Student: The target is an AraC family transcriptional regulator from Burkholderiaceae, possibly a single domain of it: MPSGWLALAADARLGPSVQAVLQAPEKPWTVESLGDTSAMSRATYARHFRERAGMSVGAFVAQIRMMHACALLQDTQRGQAEIGQAVGYQSEAAFGKAFRAVLGTTPGRWRRAQRES

The starting binder is a nanobody: QVQLVETGGGLVQAGGSLRLSCAASGNISRINIAGWFRQAPGKQRELVAAINMFGNTGYADSVKGRFTISRDNTKGSVYLQMNSLKPEDTAVYYCAANRPGSSIGSFDYWGRGTQVTVSS

Predicted structure:
Amino acid sequence: MPSGWLALAADARLGPSVQAVLQAPEKPWTVESLGDTSAMSRATYARHFRERAGMSVGAFVAQIRMMHACALLQDTQRGQAEIGQAVGYQSEAAFGKAFRAVLGTTPGRWRRAQRES
Amino acid sequence: QVQLVETGGGLVQAGGSLRLSCAASGNISRINIAGWFRQAPGKQRELVAAINMFGNTGYADSVKGRFTISRDNTKGSVYLQMNSLKPEDTAVYYCAANRPGSSIGSFDYWGRGTQVTVSS
């Protein structure tokens, strides 16, 4: 049975925190701050999130950030460091590592592939 | 411009199966999120299933274990396999998507819908 972070929007208790990340993925979200938006303790939030989404909160935030980054890579000429900062990473190296972990390629290579398609 | 066309709706007996298809056409290079919504008479439109560009899926509680969303990354087509259908699943089903550059929490494109009717 596939699980998914998108089903979280329908979850009465987790939905508000999911919407908060979707609206502002660059913010320094933590399990604690997201738990606060859902009226749950940190431990309860992390457990419920993993059960419903099938992934950690950190992995979820990373995926949302990469979706935003991909849109910026495709639609703008902004540099990778600038895009990384815009989606919440403190350095180009951290952004590149996260991008490779989620997308399986580098931001530059990904951008070129989209423009050649 | 992206245009979405749903097919595969119809009449089916309870316990049966249907597969909905959503064909995307026009200026579509990549969809961040695609999904299926449904609306029964007199009710608000509700999200049924969604899939993102990474293949992660999400389902409404009422359809978990019975419905499966998938996409063809090459064509951008989106499918909804509906098994173990119940009369409560009767609704107009809409395909929806957002485009690159849009907010990932919004849906910019909608199909006209396809009727699914489940008889008892």

Where is the site?

Tutor: It spans the target's N-terminal loop and helical residues including Trp5, Leu6, Gln19, Gln23, Met67 and Leu103. Numbering is sequential along each chain, not by an antibody scheme. All structures and binding effects here are computed, with no experimental test.

Student: What does Phe54 to Asn in the binder's CDR2 do?

Tutor: The starting design has no reliable pose, so its contacts are unknown. This mutant is predicted to bind more weakly. It cannot be placed with confidence either, leaving the cause open.

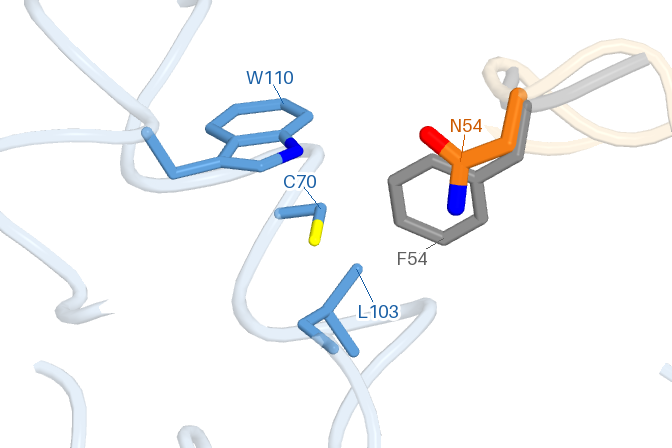
Phe54 to Asn near target Cys70, Leu103 and Trp110, with the old binder laid onto the new pose (old side chain gray, new orange, target blue). Dashes in these pictures mark polar contacts in a single prediction; a bond that most other predictions lack is treated as absent in the text.

Student: What about Ile33 to Val in CDR1, with Asn52 to Phe and Gly58 to Asp in CDR2?

Tutor: Predicted affinity is lower than at the start. The pose remains uncertain, and no single edit can take the blame.

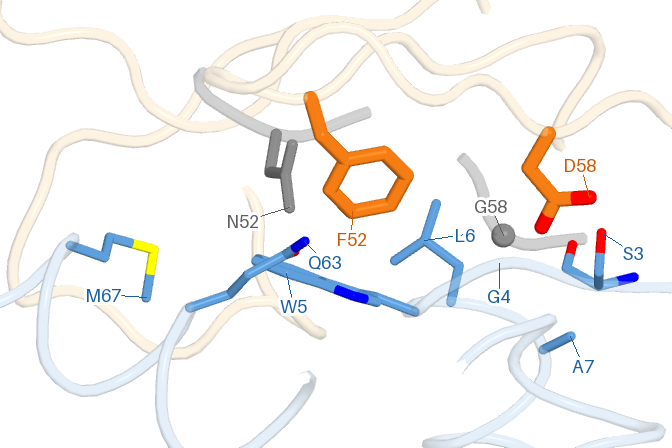
Asn52 to Phe and Gly58 to Asp, with target Gly4, Trp5, Gln63 and Met67.

Student: And Thr57 to Arg in CDR2?

Tutor: Predicted affinity is about the same, still without a dependable pose. The starting design remains the current lead.

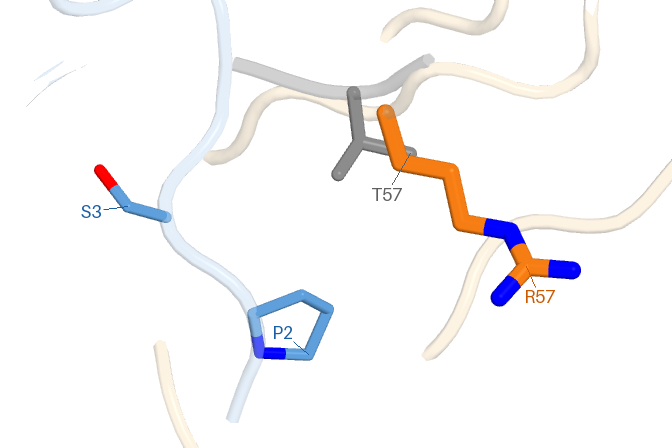
Thr57 to Arg beside target Pro2 and Ser3.

Student: Suppose CDR2 takes Ala50 to Phe, Ile51 to Tyr and Asn56 to Ser.

Tutor: That mutant is inferior by the score, and there are no trustworthy contacts to explain why.

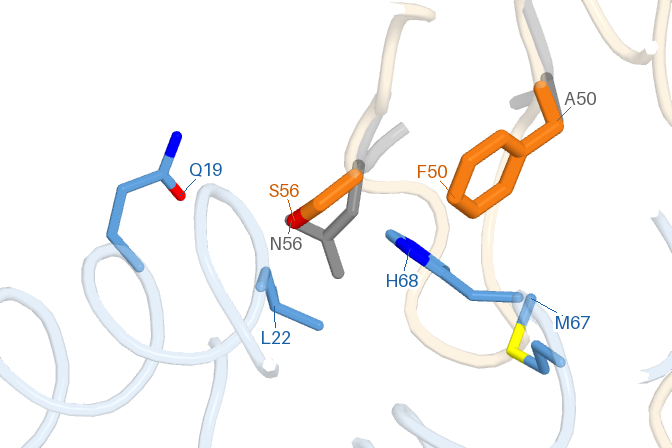
Ala50 to Phe and Asn56 to Ser near target Gln19, Leu22, Met67 and His68, with the old binder laid onto the new pose.

Student: How does Pro100 to Ile in CDR3 fare?

Tutor: It is predicted to bind more tightly and becomes the current lead. A credible pose emerges, with Ile100 against target Cys70, Ala71 and Trp110. A branched hydrocarbon plausibly suits this nonpolar patch, and removing proline may also free the loop's backbone.

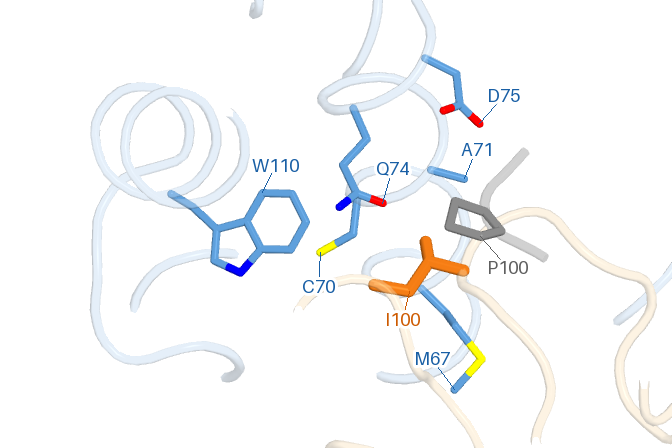
Pro100 to Ile among target Cys70, Ala71 and Trp110.

Student: And Ile104 to Leu, further along CDR3?

Tutor: Ile104 rests on target Trp5 and Leu22. Predicted affinity holds steady, so Ile stays. Leucine meets the same partners, suggesting that this patch accepts either shape.

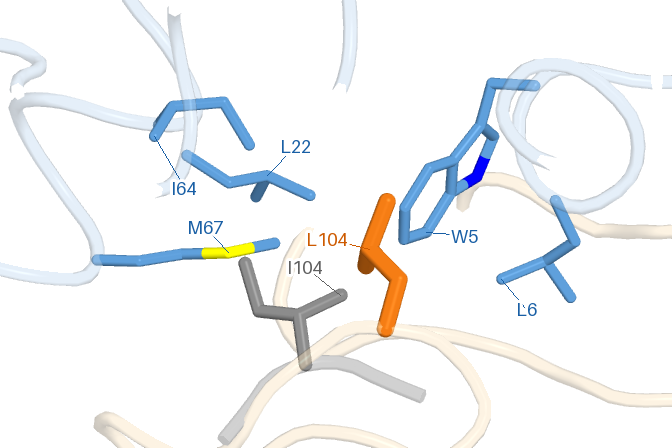
Ile104 to Leu with target Trp5, Leu6 and Leu22.

Student: What of Tyr59 to Leu in CDR2?

Tutor: Tyr59 only grazes target Met1, Pro2 and Ser3. The mutant is level by the score and is not kept. Leu59 brushes target Leu6, and binder Ile100 loses target Trp110. Position 59 seems peripheral with either residue.

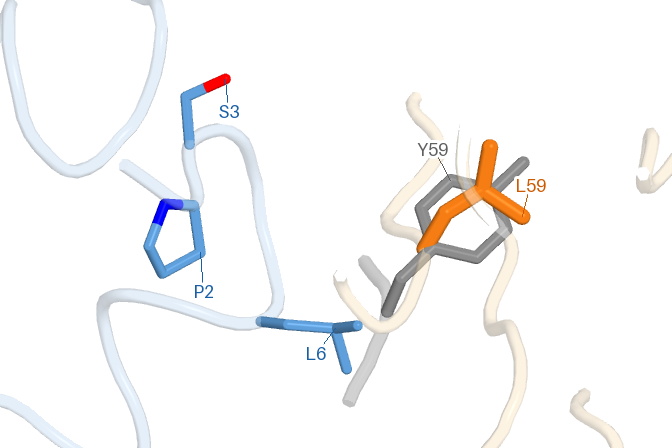
Tyr59 to Leu near target Pro2, Ser3 and Leu6.

Student: What happens with Phe54 to Pro?

Tutor: In the current lead, Phe54 nestles among target Gln63, Met67, Val102 and Leu103. Predicted affinity falls sharply, and the pose becomes unreliable. Both Asn and Pro remove a large aromatic ring, which probably fills this mostly hydrophobic patch. Proline may also distort CDR2.

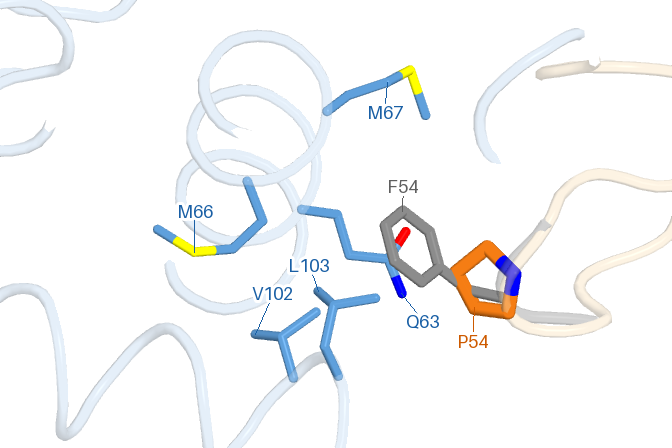
Phe54 to Pro near target Gln63, Met67, Val102 and Leu103, with the mutant laid onto the earlier pose.

Student: And Gly58 to Asp on its own?

Tutor: Gly58 scarcely reaches target Ser3. The edit is computed to be favorable and is carried forward. Asp58 lies against target Gly4, Trp5 and Leu6 and hydrogen-bonds to their backbone. The start of a helix exposes backbone NH groups, so a carboxylate likely fits well. This edit was also in an unfavorable triple mutant, so a group's outcome need not apply to each member.

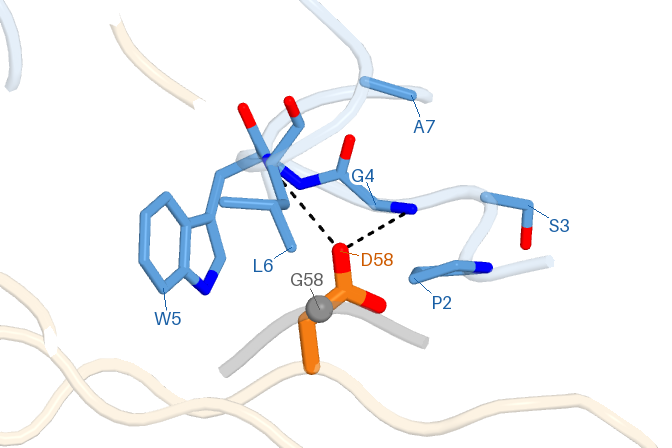
Gly58 to Asp beside target Gly4, Trp5 and Leu6.

Student: What does Asn52 to Ile do?

Tutor: Asn52 sits against target Trp5. The mutant is predicted to bind far more weakly, and has no convincing pose. With Phe52 also part of an unfavorable mutant, I infer that this spot prefers a compact polar residue, despite its aromatic neighbor.

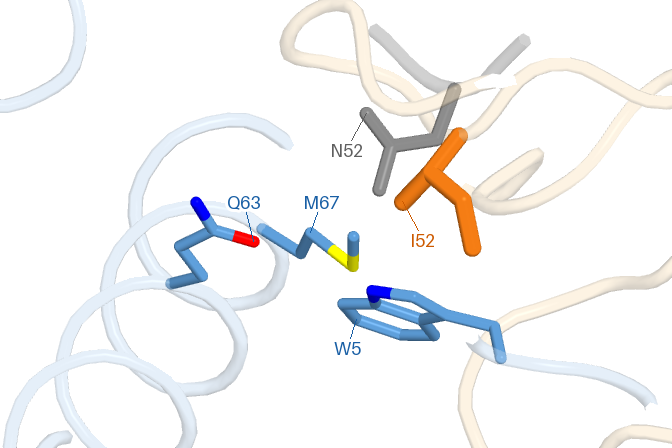
Asn52 to Ile with target Trp5, Gln63 and Met67.

Student: How about Ala50 to Asn?

Tutor: Ala50 lightly touches target Trp5 and Leu6. Predicted affinity rises greatly, making this the current lead. Asn50 itself only skims target Leu6, but the pose shifts. Binder Phe54 gains target Trp5, while binder Asn56 and Thr57 engage target Pro2. Some contacts go, including binder Arg30's salt bridge to target Asp75. The benefit may come from this reseating, since Asn50's own contact explains little.

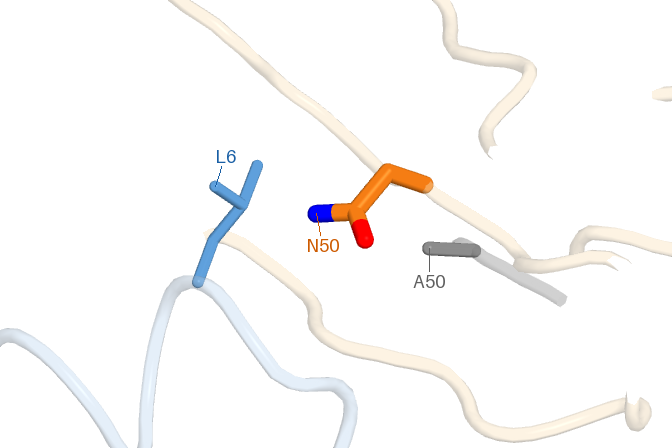
Ala50 to Asn beside target Leu6.

Student: Take Asn27 to Ser and Arg30 to Gln in CDR1, together with Ile100 to Trp.

Tutor: Asn27 grazes target Ser117, Arg30 grazes target Gln74 and Gln114, and Ile100 rests on target Cys70, Ala71 and Trp110. The mutant is far inferior by the score, and its placement is uncertain. Tryptophan may be too bulky there, but its effect is not isolated.

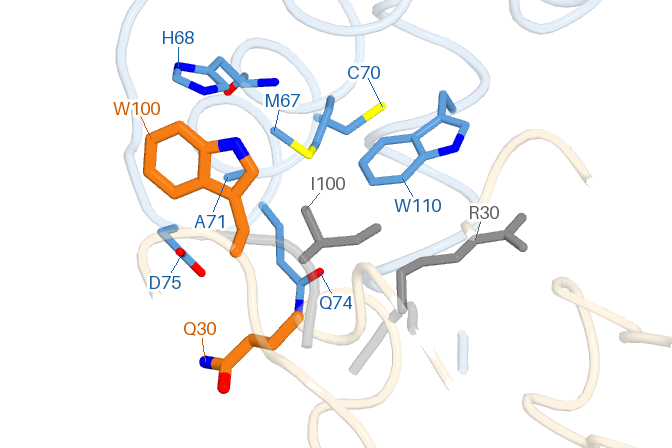
Ile100 to Trp and Arg30 to Gln, with target Cys70, Ala71, Gln74 and Trp110.

Student: And Gly105 to Leu in CDR3?

Tutor: Gly105 has only faint contact with target Leu6. Predicted affinity is higher, and the edit is kept. Leu105 lightly touches target Leu6, Ala9 and Gln19, while binder Asn32, Ile33 and Asn50 settle onto target Met67, Trp5 and Leu6, respectively. Binder Ile104 loses target Leu6. The gain may reflect a snugger fit across the loops.

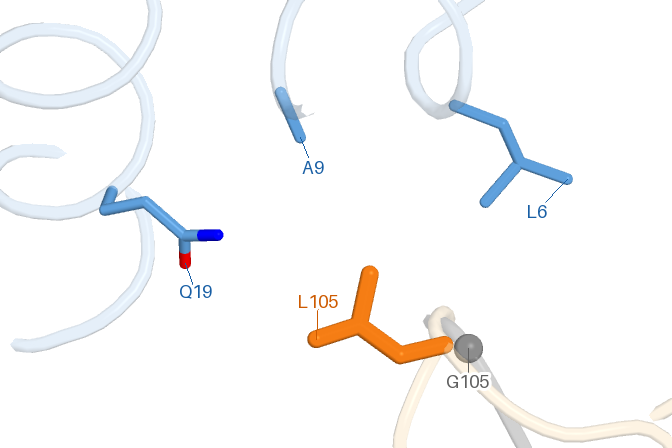
Gly105 to Leu near target Leu6, Ala9 and Gln19.

Student: What follows from Asn32 to Ser in CDR1?

Tutor: Asn32 leans on target Met67. The edit is computed to be unfavorable. Ser32 merely brushes target Trp5, and binder Ile33 loses its packing there. Serine is probably too short to reach the methionine, and closer packing by binder Leu105 apparently cannot compensate.

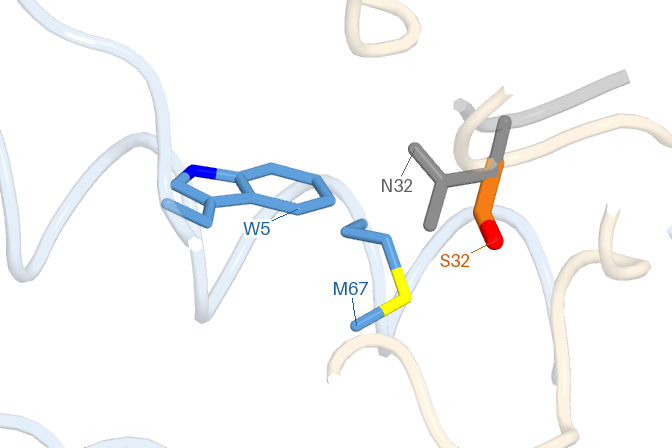
Asn32 to Ser with target Trp5 and Met67.

Student: What about one edit in each CDR: Ala34 to Met, Thr57 to Tyr and Ser103 to Asn?

Tutor: Thr57 shares a backbone hydrogen bond with target Gly4, and the other two have no persistent target contact. This mutant is superior by the score and becomes the current lead. Tyr57 keeps that bond and adds packing against target Met1 and Pro2. Asn103 hydrogen-bonds to target Gln19, while Met34 stays off the interface. The ring's surface and the amide's reach could both help, but the credit cannot be divided.

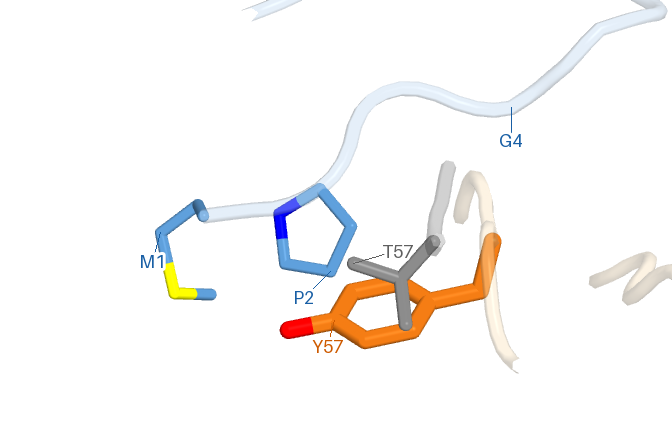
Thr57 to Tyr beside target Met1, Pro2 and Gly4.

Student: And Asp58 to Gly at this point?

Tutor: Asp58 now contacts target Gly4 and Ala7, hydrogen-bonding to their backbone. Predicted affinity falls, so Asp stays. Gly58 hardly touches target Ser3, and binder Tyr57 loses its bond to target Gly4. This supports the idea that the carboxylate anchors CDR2 at the start of the helix.

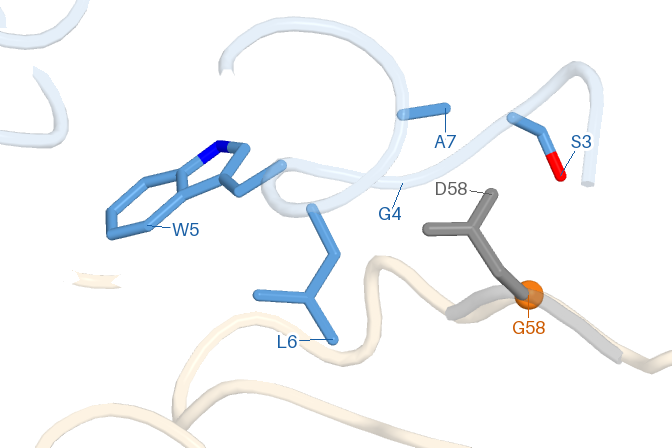
Asp58 to Gly with target Ser3, Gly4 and Ala7.

Student: What does Gly55 to Phe in CDR2 do?

Tutor: Gly55 just reaches target Pro2. Predicted affinity is much lower. Phe55 finds no lasting partner, and CDR3 loses hydrogen bonds to target Gln19 and Gln23. Glycine may permit a turn that phenylalanine strains, unsettling the fit elsewhere.

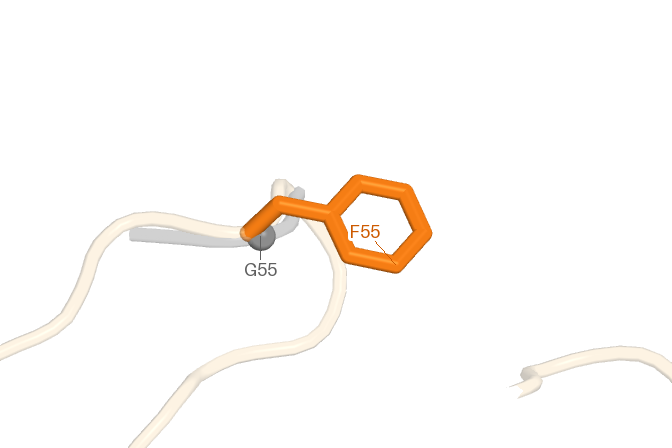
Gly55 to Phe, with no target residue close enough to draw.

Student: Which design is best overall?

Tutor: The one carrying Ala34 to Met, Ala50 to Asn, Thr57 to Tyr, Gly58 to Asp, Pro100 to Ile, Ser103 to Asn and Gly105 to Leu. It has a confidently modeled interface and is predicted to bind far more tightly than the start. Its sequence is: QVQLVETGGGLVQAGGSLRLSCAASGNISRINIMGWFRQAPGKQRELVANINMFGNYDYADSVKGRFTISRDNTKGSVYLQMNSLKPEDTAVYYCAANRIGSNILSFDYWGRGTQVTVSS

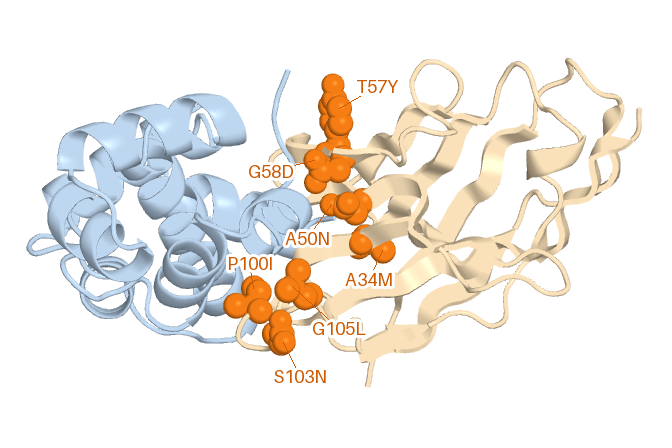
The final complex, with the target pale blue, the binder pale orange and side chains that differ from the start as orange spheres.

Student: So what does this target want from a binder?

Tutor: The predictions favor hydrophobic packing bordered by hydrogen bonds. On the binder, that means an aromatic Phe54 against target Met67, Val102 and Leu103, and an aliphatic Ile100, which ends up on target Met67 and His68. Ile or Leu at 104 covers target Trp5 and Leu22, while Leu105 covers target Leu6, Ala9 and Ala10.

Among polar residues, they favor Asp58 for the target's exposed backbone, and Asn at 32, 50 and 52. Tyr57 and Asn103 add contacts, though their support comes only as part of a group.

They argue against removing the ring at binder position 54, shortening 32, stripping the carboxylate from 58, or putting bulky hydrophobic side chains at 52 or 55.